The starting design is a 93-residue helical minibinder that lays its second, third and fourth helices against holo-[acyl-carrier-protein] synthase from Ideonella.

Target: MMSALQIDPQWVAQALPGQRLCAGIDTVALSSLRESLSAFGPRFVQRLFTAQEQAVAAESTDGGVERLAARFAAKEAVIKAFGLSEVGVDWRDIEVWRTPSGAPELRLHGRAWAHAQALGVRSMTLSMSHDGDQACALVVALAEGPIKP

Starting design: DEEEEKKLMKKIIKKVHKIVKELLNKIDSDDLDEEEKERIRKHVFKLKDRFFKEFDKSDRPMFEIILRKAMRFFKWAFIALGVDNYYKIFKRR

The predicted pose of the binder on its target:
């Protein structure tokens, strides 16, 4: 039992009638991504990240790797949340877009979008953080429709 | 159970060997220049050697850390080499 806070499963079920909660989390070591960037060069970045994601990373010399790491973690979190590992999605079809206000926003394209739509996903939220050598992303989504047996 | 753990460890060893072999084959067939290929090969062998070195020790937490790091790197290598079906290579855990 958590000493300060407890989540009541019945309360969660009552707060989200007719919906399913999908969640995924991932962490990426900045040092590991740095090694891969050095080893694989530009084609690695081009295959994983959209031009916009690369542009956001390029805005900061010290924050570039952490921004790419957080975005990769977000893509992995989406894959886990929606069970996309065997669908064969393009990594750039899971895009962390930056709104004009500066806030990150998930955008799905191609097969990732089609699969999320088939699952009944209606909303998604993304949280990203960085501490030390680790970047982390959490994706939480709500899907409509009956619980499949 | 110690017998099931040994069986799992043998499967992991087999999988790492298979992944490295498939990755080296993809590197060889890629249109990267030879300097880039050698840089990637060097890193693949470094992680493979580190993995097997740690496997021979009793340090289960360090072994698992090295395995996770190696598997992430191998995944990124396949992606960099344009392998669209890399998930099939990792599916048999």
């Amino acid at each position: 039992m958590m000493s300060a806070l407890q989540i009541d499963p019945q309360w969660v079920a009552q707060a989200l009638p007719g919906q399913r909660l999908c969640a995924g989390i991932d962490t990426v070591a900045l040092s590991s991504l740095r090694e891969s960037l050095s080893a694989f060069g530009p084609r690695f970045v081009q295959r994983l990240f959209t031009a916009q994601e690369q542009a956001v990373a390029a805005e900061s010399t010290d924050g570039g790797v952490e921004r790419l790491a957080a975005r990769f973690a977000a893509k992995e979190a989406v894959i886990k949340a929606f069970g996309l590992s065997e669908v064969g999605v393009d990594w750039r079809d899971i895009e962390v877009w930056r709104t004009p206000s500066g806030a990150p926003e998930l955008r799905l394209h191609g097969r990732a979008w089609a699969h999320a739509q088939a699952l009944g996903v209606r909303s998604m939220t993304l949280s990203m953080s960085h501490d030390g050598d680790q970047a982390c992303a959490l994706v939480v989504a709500l899907a409509e429709g009956p619980i499949k047996p | 159970d110690e017998e099931e753990e040994k069986k799992l460890m043998k499967k992991i060893i087999k999988k790492v060997h298979k992944i490295v072999k498939e990755l080296l084959n993809k590197i060889d067939s890629d249109d990267l220049d030879e300097e880039e290929k050698e840089r990637i090969r060097k890193h693949v062998f470094k992680l493979k050697d580190r993995f097997f070195k740690e496997f021979d020790k009793s340090d289960r937490p360090m072994f698992e850390i090295i395995l996770r790091k190696a598997m992430r790197f191998f995944k990124w290598a396949f992606i960099a080499l344009g392998v669209d079906n890399y998930y099939k290579i990792f599916k048999r855990r």

The binder's third helix meets a largely hydrophobic patch that includes the target's Phe40, Phe44, Phe72 and Trp91, with salt bridges around the edges. All structures and binding outcomes here are computed by a model rather than measured. Each mutant is compared with the baseline, the best design so far.

The binder's Arg72 forms a salt bridge with the target's Asp26, hydrogen-bonds to its Thr27 backbone and rests on its Phe72, while binder Leu81 grazes target Arg43. Do arginine 72 to threonine and leucine 81 to methionine gain or lose predicted affinity? They lose it. Thr72 only brushes target Ser32, and Met81 finds no steady partner. Threonine probably lacks the reach and charge this spot rewards, though the two mutations are not separated.

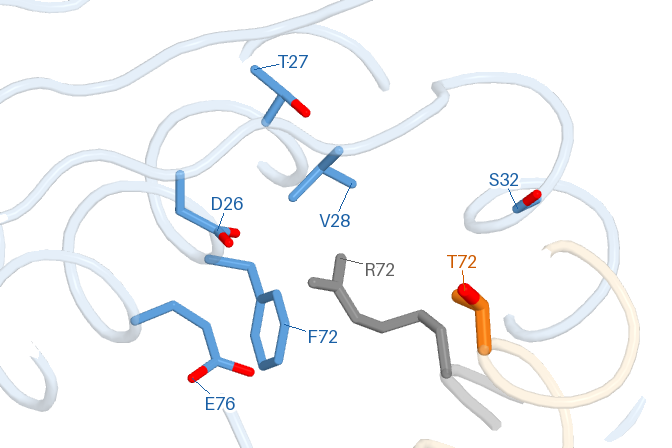
Arginine 72 to threonine near target Asp26, Thr27 and Phe72, with the old side chain gray, the new one orange and target residues blue. Here and below, any dashes link polar atoms that lie close in one sampled model; the text follows the consensus of the predictions, so the two can differ.

Binder Arg39 hydrogen-bonds to the backbone of target Ser38 and Ala39, and binder Trp76 nestles among target Val28, Ser32, Leu33, Ser36, Phe44 and Phe72. Do arginine 39 to tryptophan and tryptophan 76 to phenylalanine enhance predicted affinity? No, it is greatly diminished. The model cannot place this mutant with confidence, so lost hydrogen bonds and a smaller ring are only possible explanations.

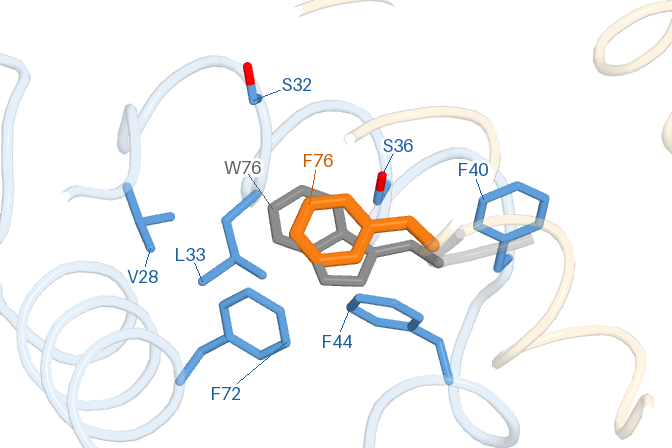
Tryptophan 76 to phenylalanine among target Val28, Leu33, Phe44 and Phe72.

On the fourth helix, binder Tyr87 lies against the target's loop at Ser85, Glu86 and Gly88. Is tyrosine 87 to asparagine worth synthesizing for tighter binding? Probably not, as predicted binding looks unchanged. Asn87 hydrogen-bonds to target Glu86, which may make up for the ring's lost packing.

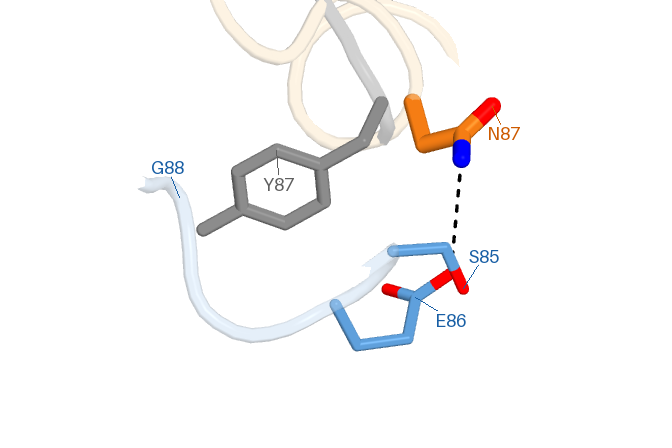
Tyrosine 87 to asparagine beside target Ser85, Glu86 and Gly88.

Binder Ile40, on the second helix, touches target Phe40. In which direction does isoleucine 40 to methionine push modelled binding? Nowhere; it stays about level. Met40 meets the same ring, suggesting that either greasy side chain serves. The salt bridge from binder Asp31 to target Arg43 disappears at no evident cost.

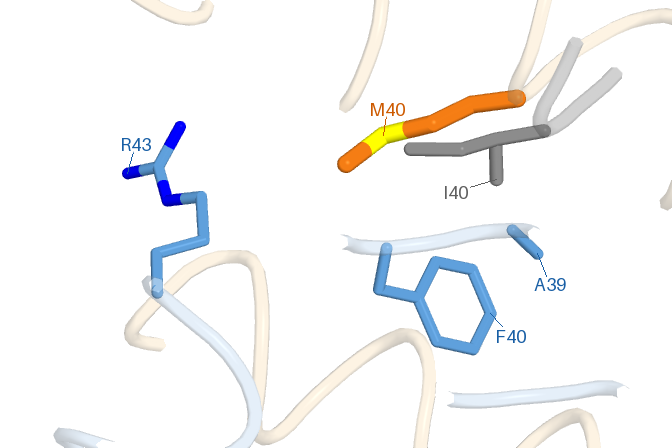
Isoleucine 40 to methionine near target Ala39, Phe40 and Arg43.

Binder Ala80 sits against target Phe40 and Phe44, and its backbone hydrogen-bonds to target Arg43 and Arg47. Can you tell whether alanine 80 to serine gains or loses predicted affinity? It does neither. Ser80 gives up Phe44 but keeps Phe40 and both backbone bonds, so another small residue seems to fit.

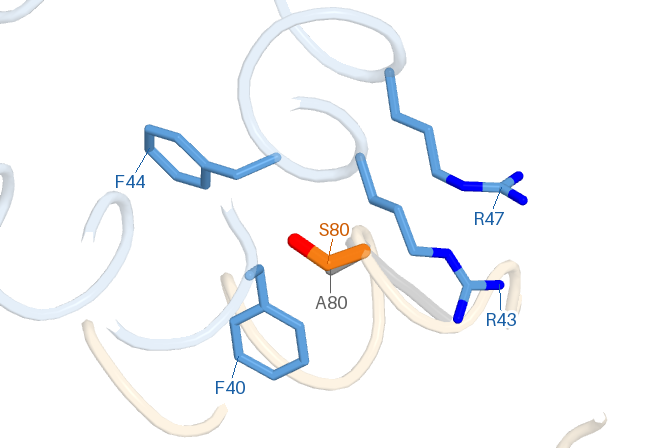
Alanine 80 to serine beside target Phe40, Arg43, Phe44 and Arg47.

Binder His43 leans on target Glu35, and binder Tyr87 on the target's Ser85 loop. Do histidine 43 to leucine and tyrosine 87 to leucine enhance computed affinity? No, it is diminished. Leu43 shifts to target Ala39 and Phe40, binder Ile40 loses its hold on Phe40, and Leu87 merely skims target Ser85 and Trp91. Either lost ring could be responsible.

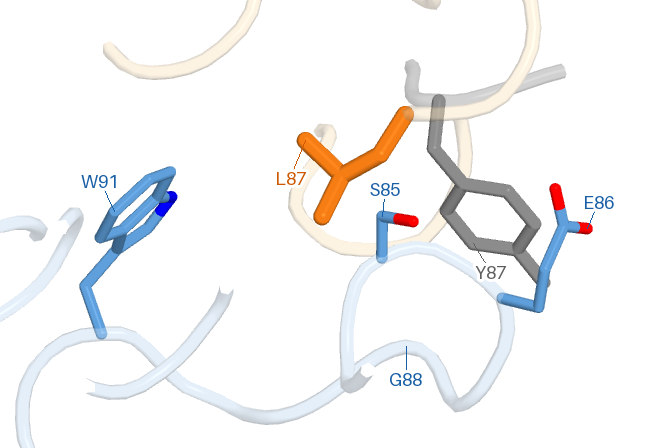
Tyrosine 87 to leucine near target Ser85, Glu86, Gly88 and Trp91.

Binder Lys57, on the second helix, has no lasting contact with the target. Is lysine 57 to alanine worth making? Yes, predicted binding improves greatly, and this mutant becomes the baseline. Ala57 makes no steady contact either, but elsewhere binder His43 reaches target Phe40, binder Arg50 pairs with target Glu35, and binder Phe73 moves from target Phe40 to Ser32. Alanine favors helices and may help this one settle, although the contacts alone do not explain so large a gain.

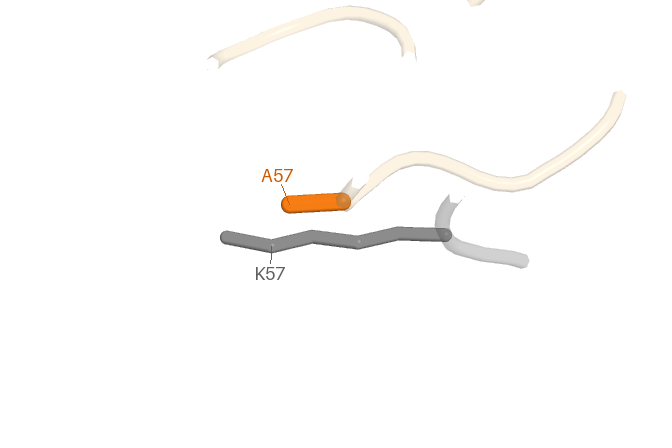
Lysine 57 to alanine, with no target residue close enough to be drawn.

Binder His43 now touches target Glu35, Ala39 and Phe40, while binder Lys75 forms a salt bridge with target Glu76 and lies on target Trp91. Which way do histidine 43 to phenylalanine and lysine 75 to leucine push predicted binding? Upward, and both mutations join Ala57 in the baseline. Phe43 keeps histidine's partners and adds target Ser36. Leu75 gives up the salt bridge but stays on Trp91. Both plausibly improve hydrophobic packing, and neither can take the credit alone.

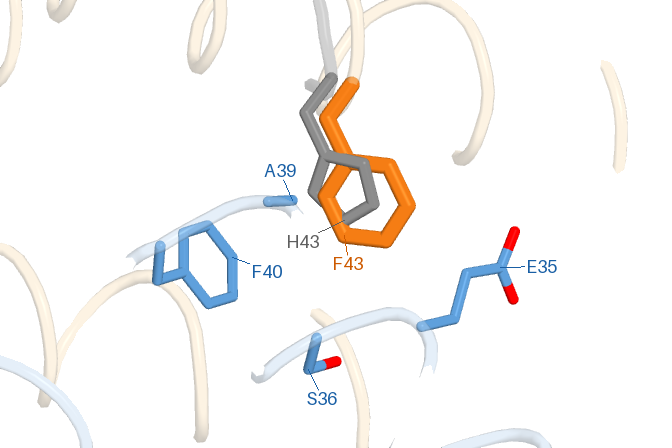
Histidine 43 to phenylalanine against target Glu35, Ser36, Ala39 and Phe40.

Binder Phe43 spans those four target residues, and binder Arg50 pairs with target Glu35. Do phenylalanine 43 to leucine and arginine 50 to glutamate gain or lose modelled affinity? They lose a great deal. Leu43 retains only Glu35 and Ala39, and Glu50 has no stable partner. Thinner packing and a negative charge near the target's glutamate may both contribute.

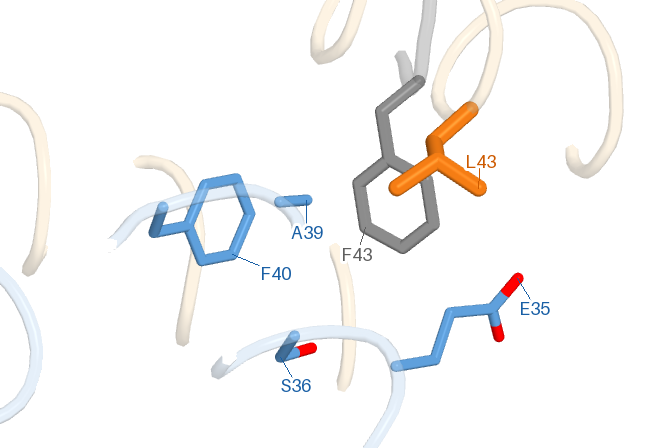
Phenylalanine 43 to leucine near target Glu35, Ser36, Ala39 and Phe40.

Binder Val16, in the first helix, makes no steady target contact, while binder Lys46 forms another salt bridge with target Glu35. Do valine 16 to alanine and lysine 46 to tyrosine enhance predicted affinity? No, it falls sharply. Tyr46 hardly reaches Glu35, and Ala16 remains out of contact. The missing charge pair could be the cause, but so could looser packing within the binder around the smaller alanine.

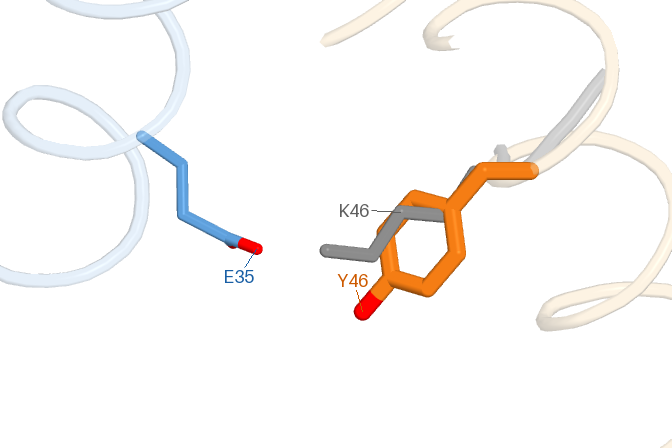
Lysine 46 to tyrosine beside target Glu35.

Binder Tyr87 still rests on target Ser85, Glu86 and Gly88. Is tyrosine 87 to leucine, by itself, worth synthesizing? Probably not; computed binding is much the same. Leu87 holds only Ser85, so the wider loop contact appears dispensable. This casts suspicion on Leu43 in the earlier pairing of the two leucines, although that mutant had a different baseline.

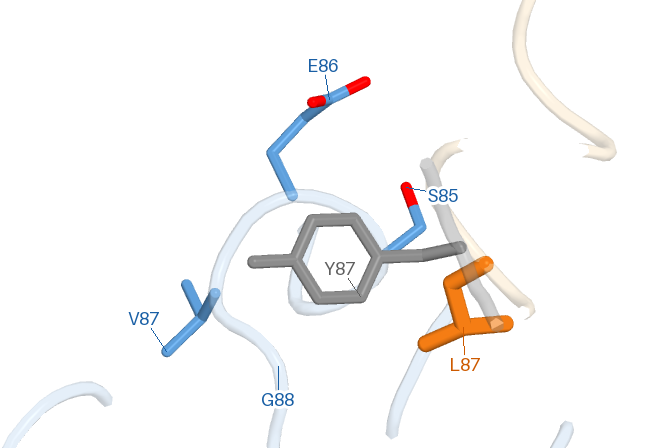
Tyrosine 87 to leucine along the target's loop from Ser85 to Gly88.

Binder Asp30, in a loop, forms a salt bridge with target Arg43, and binder Phe43 covers target Glu35, Ser36, Ala39 and Phe40. Where do aspartate 30 to tryptophan and phenylalanine 43 to asparagine push predicted binding? Steeply downward. Trp30 lies against the arginine without pairing with its charge, and Asn43 keeps only Ala39. Binder Leu32 also loses target Arg43, and binder Lys46 loses target Glu35. Both sites seem weakened, so the blame cannot be divided.

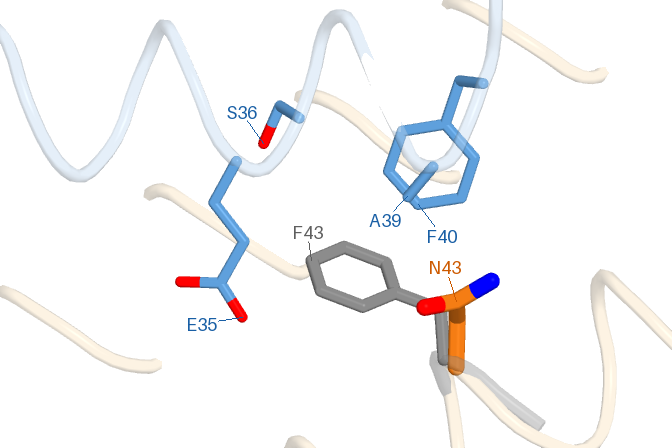
Phenylalanine 43 to asparagine near target Glu35, Ser36, Ala39 and Phe40.

On the third helix, binder Ala77 sits against target Phe40. Does alanine 77 to asparagine gain or lose predicted affinity? It loses heavily, and the model finds no reliable placement for the mutant. A larger, polar side chain probably cannot fit where a methyl group meets an aromatic ring.

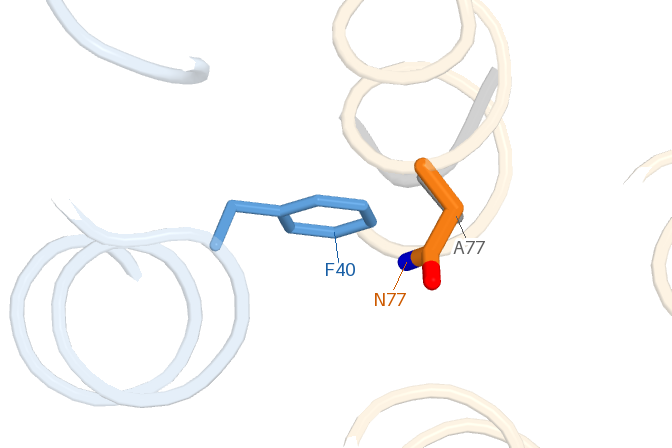
Alanine 77 to asparagine beside target Phe40.

Return to binder Phe43, on the target's helix from Glu35 to Phe40, and binder Tyr87, on the target's Ser85 loop. Do phenylalanine 43 to methionine and tyrosine 87 to leucine enhance modelled affinity? No, it is much diminished. Met43 keeps target Glu35, Ala39 and Phe40 but misses Ser36, while Leu87 touches target Ser85 and Trp91. Since Leu87 alone makes little difference on this baseline, methionine is the likely cause. A flexible chain seems a poor substitute for a flat, rigid ring here.

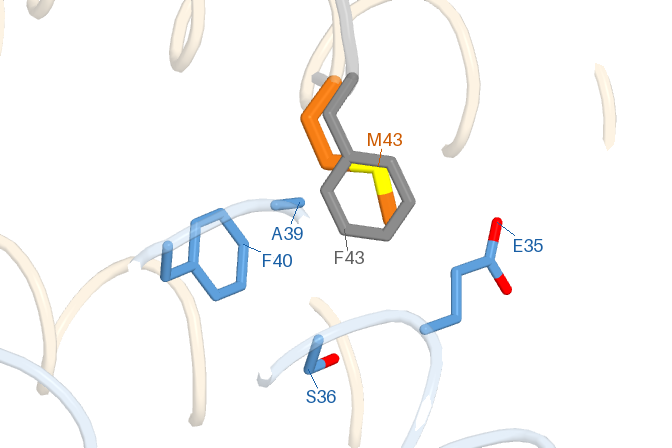
Phenylalanine 43 to methionine against target Glu35, Ser36, Ala39 and Phe40.

Binder Trp76 still fills the pocket lined by target Val28, Ser32, Leu33, Ser36, Phe44 and Phe72. Is tryptophan 76 to phenylalanine worth making on its own? No, it is predicted to bind worse, and the baseline stands. Phe76 no longer reaches Val28 or Ser32, and binder Phe43 slips off target Ser36. A single ring apparently underfills the pocket, which may also account for part of the earlier drop alongside Trp39.

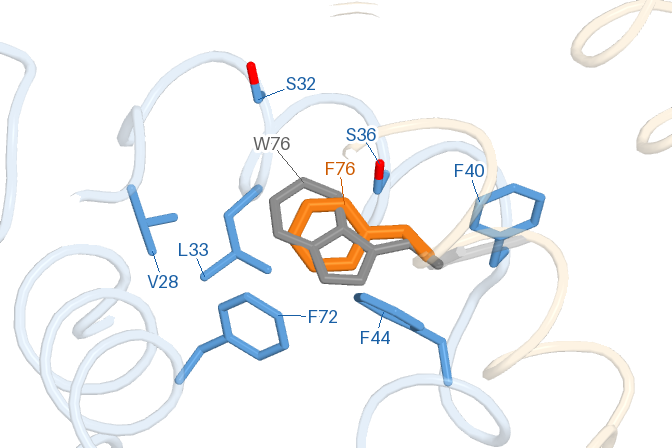
Tryptophan 76 to phenylalanine in the pocket of target Val28, Ser32, Leu33, Ser36, Phe44 and Phe72.

The best design overall carries lysine 57 to alanine, histidine 43 to phenylalanine and lysine 75 to leucine. It is predicted to bind far better than the start, with a confidently modelled interface.

Final design: DEEEEKKLMKKIIKKVHKIVKELLNKIDSDDLDEEEKERIRKFVFKLKDRFFKEFDASDRPMFEIILRKAMRFFLWAFIALGVDNYYKIFKRR

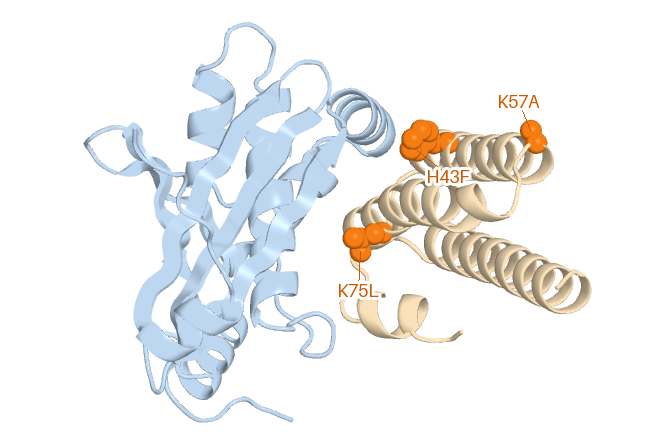
The whole final complex, with the target pale blue, the binder pale orange and the side chains that differ from the start as orange spheres.

So what does this target want from a binder? The predictions favor a hydrophobic center, with tryptophan at binder position 76 filling the pocket by target Phe44 and Phe72, and phenylalanine at 43 covering the target's helix from Glu35 to Phe40. They favor small residues against target Phe40, alanine at 77 and alanine or serine at 80. Leucine at 75 suits target Trp91, though it is tested only together with Phe43, and alanine is preferred to lysine at 57, away from the interface.

Around the rim, the favored design matches charges: binder Arg72 to target Asp26, binder Lys46 and Arg50 to target Glu35, and binder Asp30 to target Arg43. The evidence for each comes from double mutants and is therefore less certain. Binder position 40 accepts methionine, and 87 accepts asparagine or leucine. The predictions argue against shrinking Trp76, replacing the ring at 43, crowding 77 with a larger polar residue, or removing those charge pairs.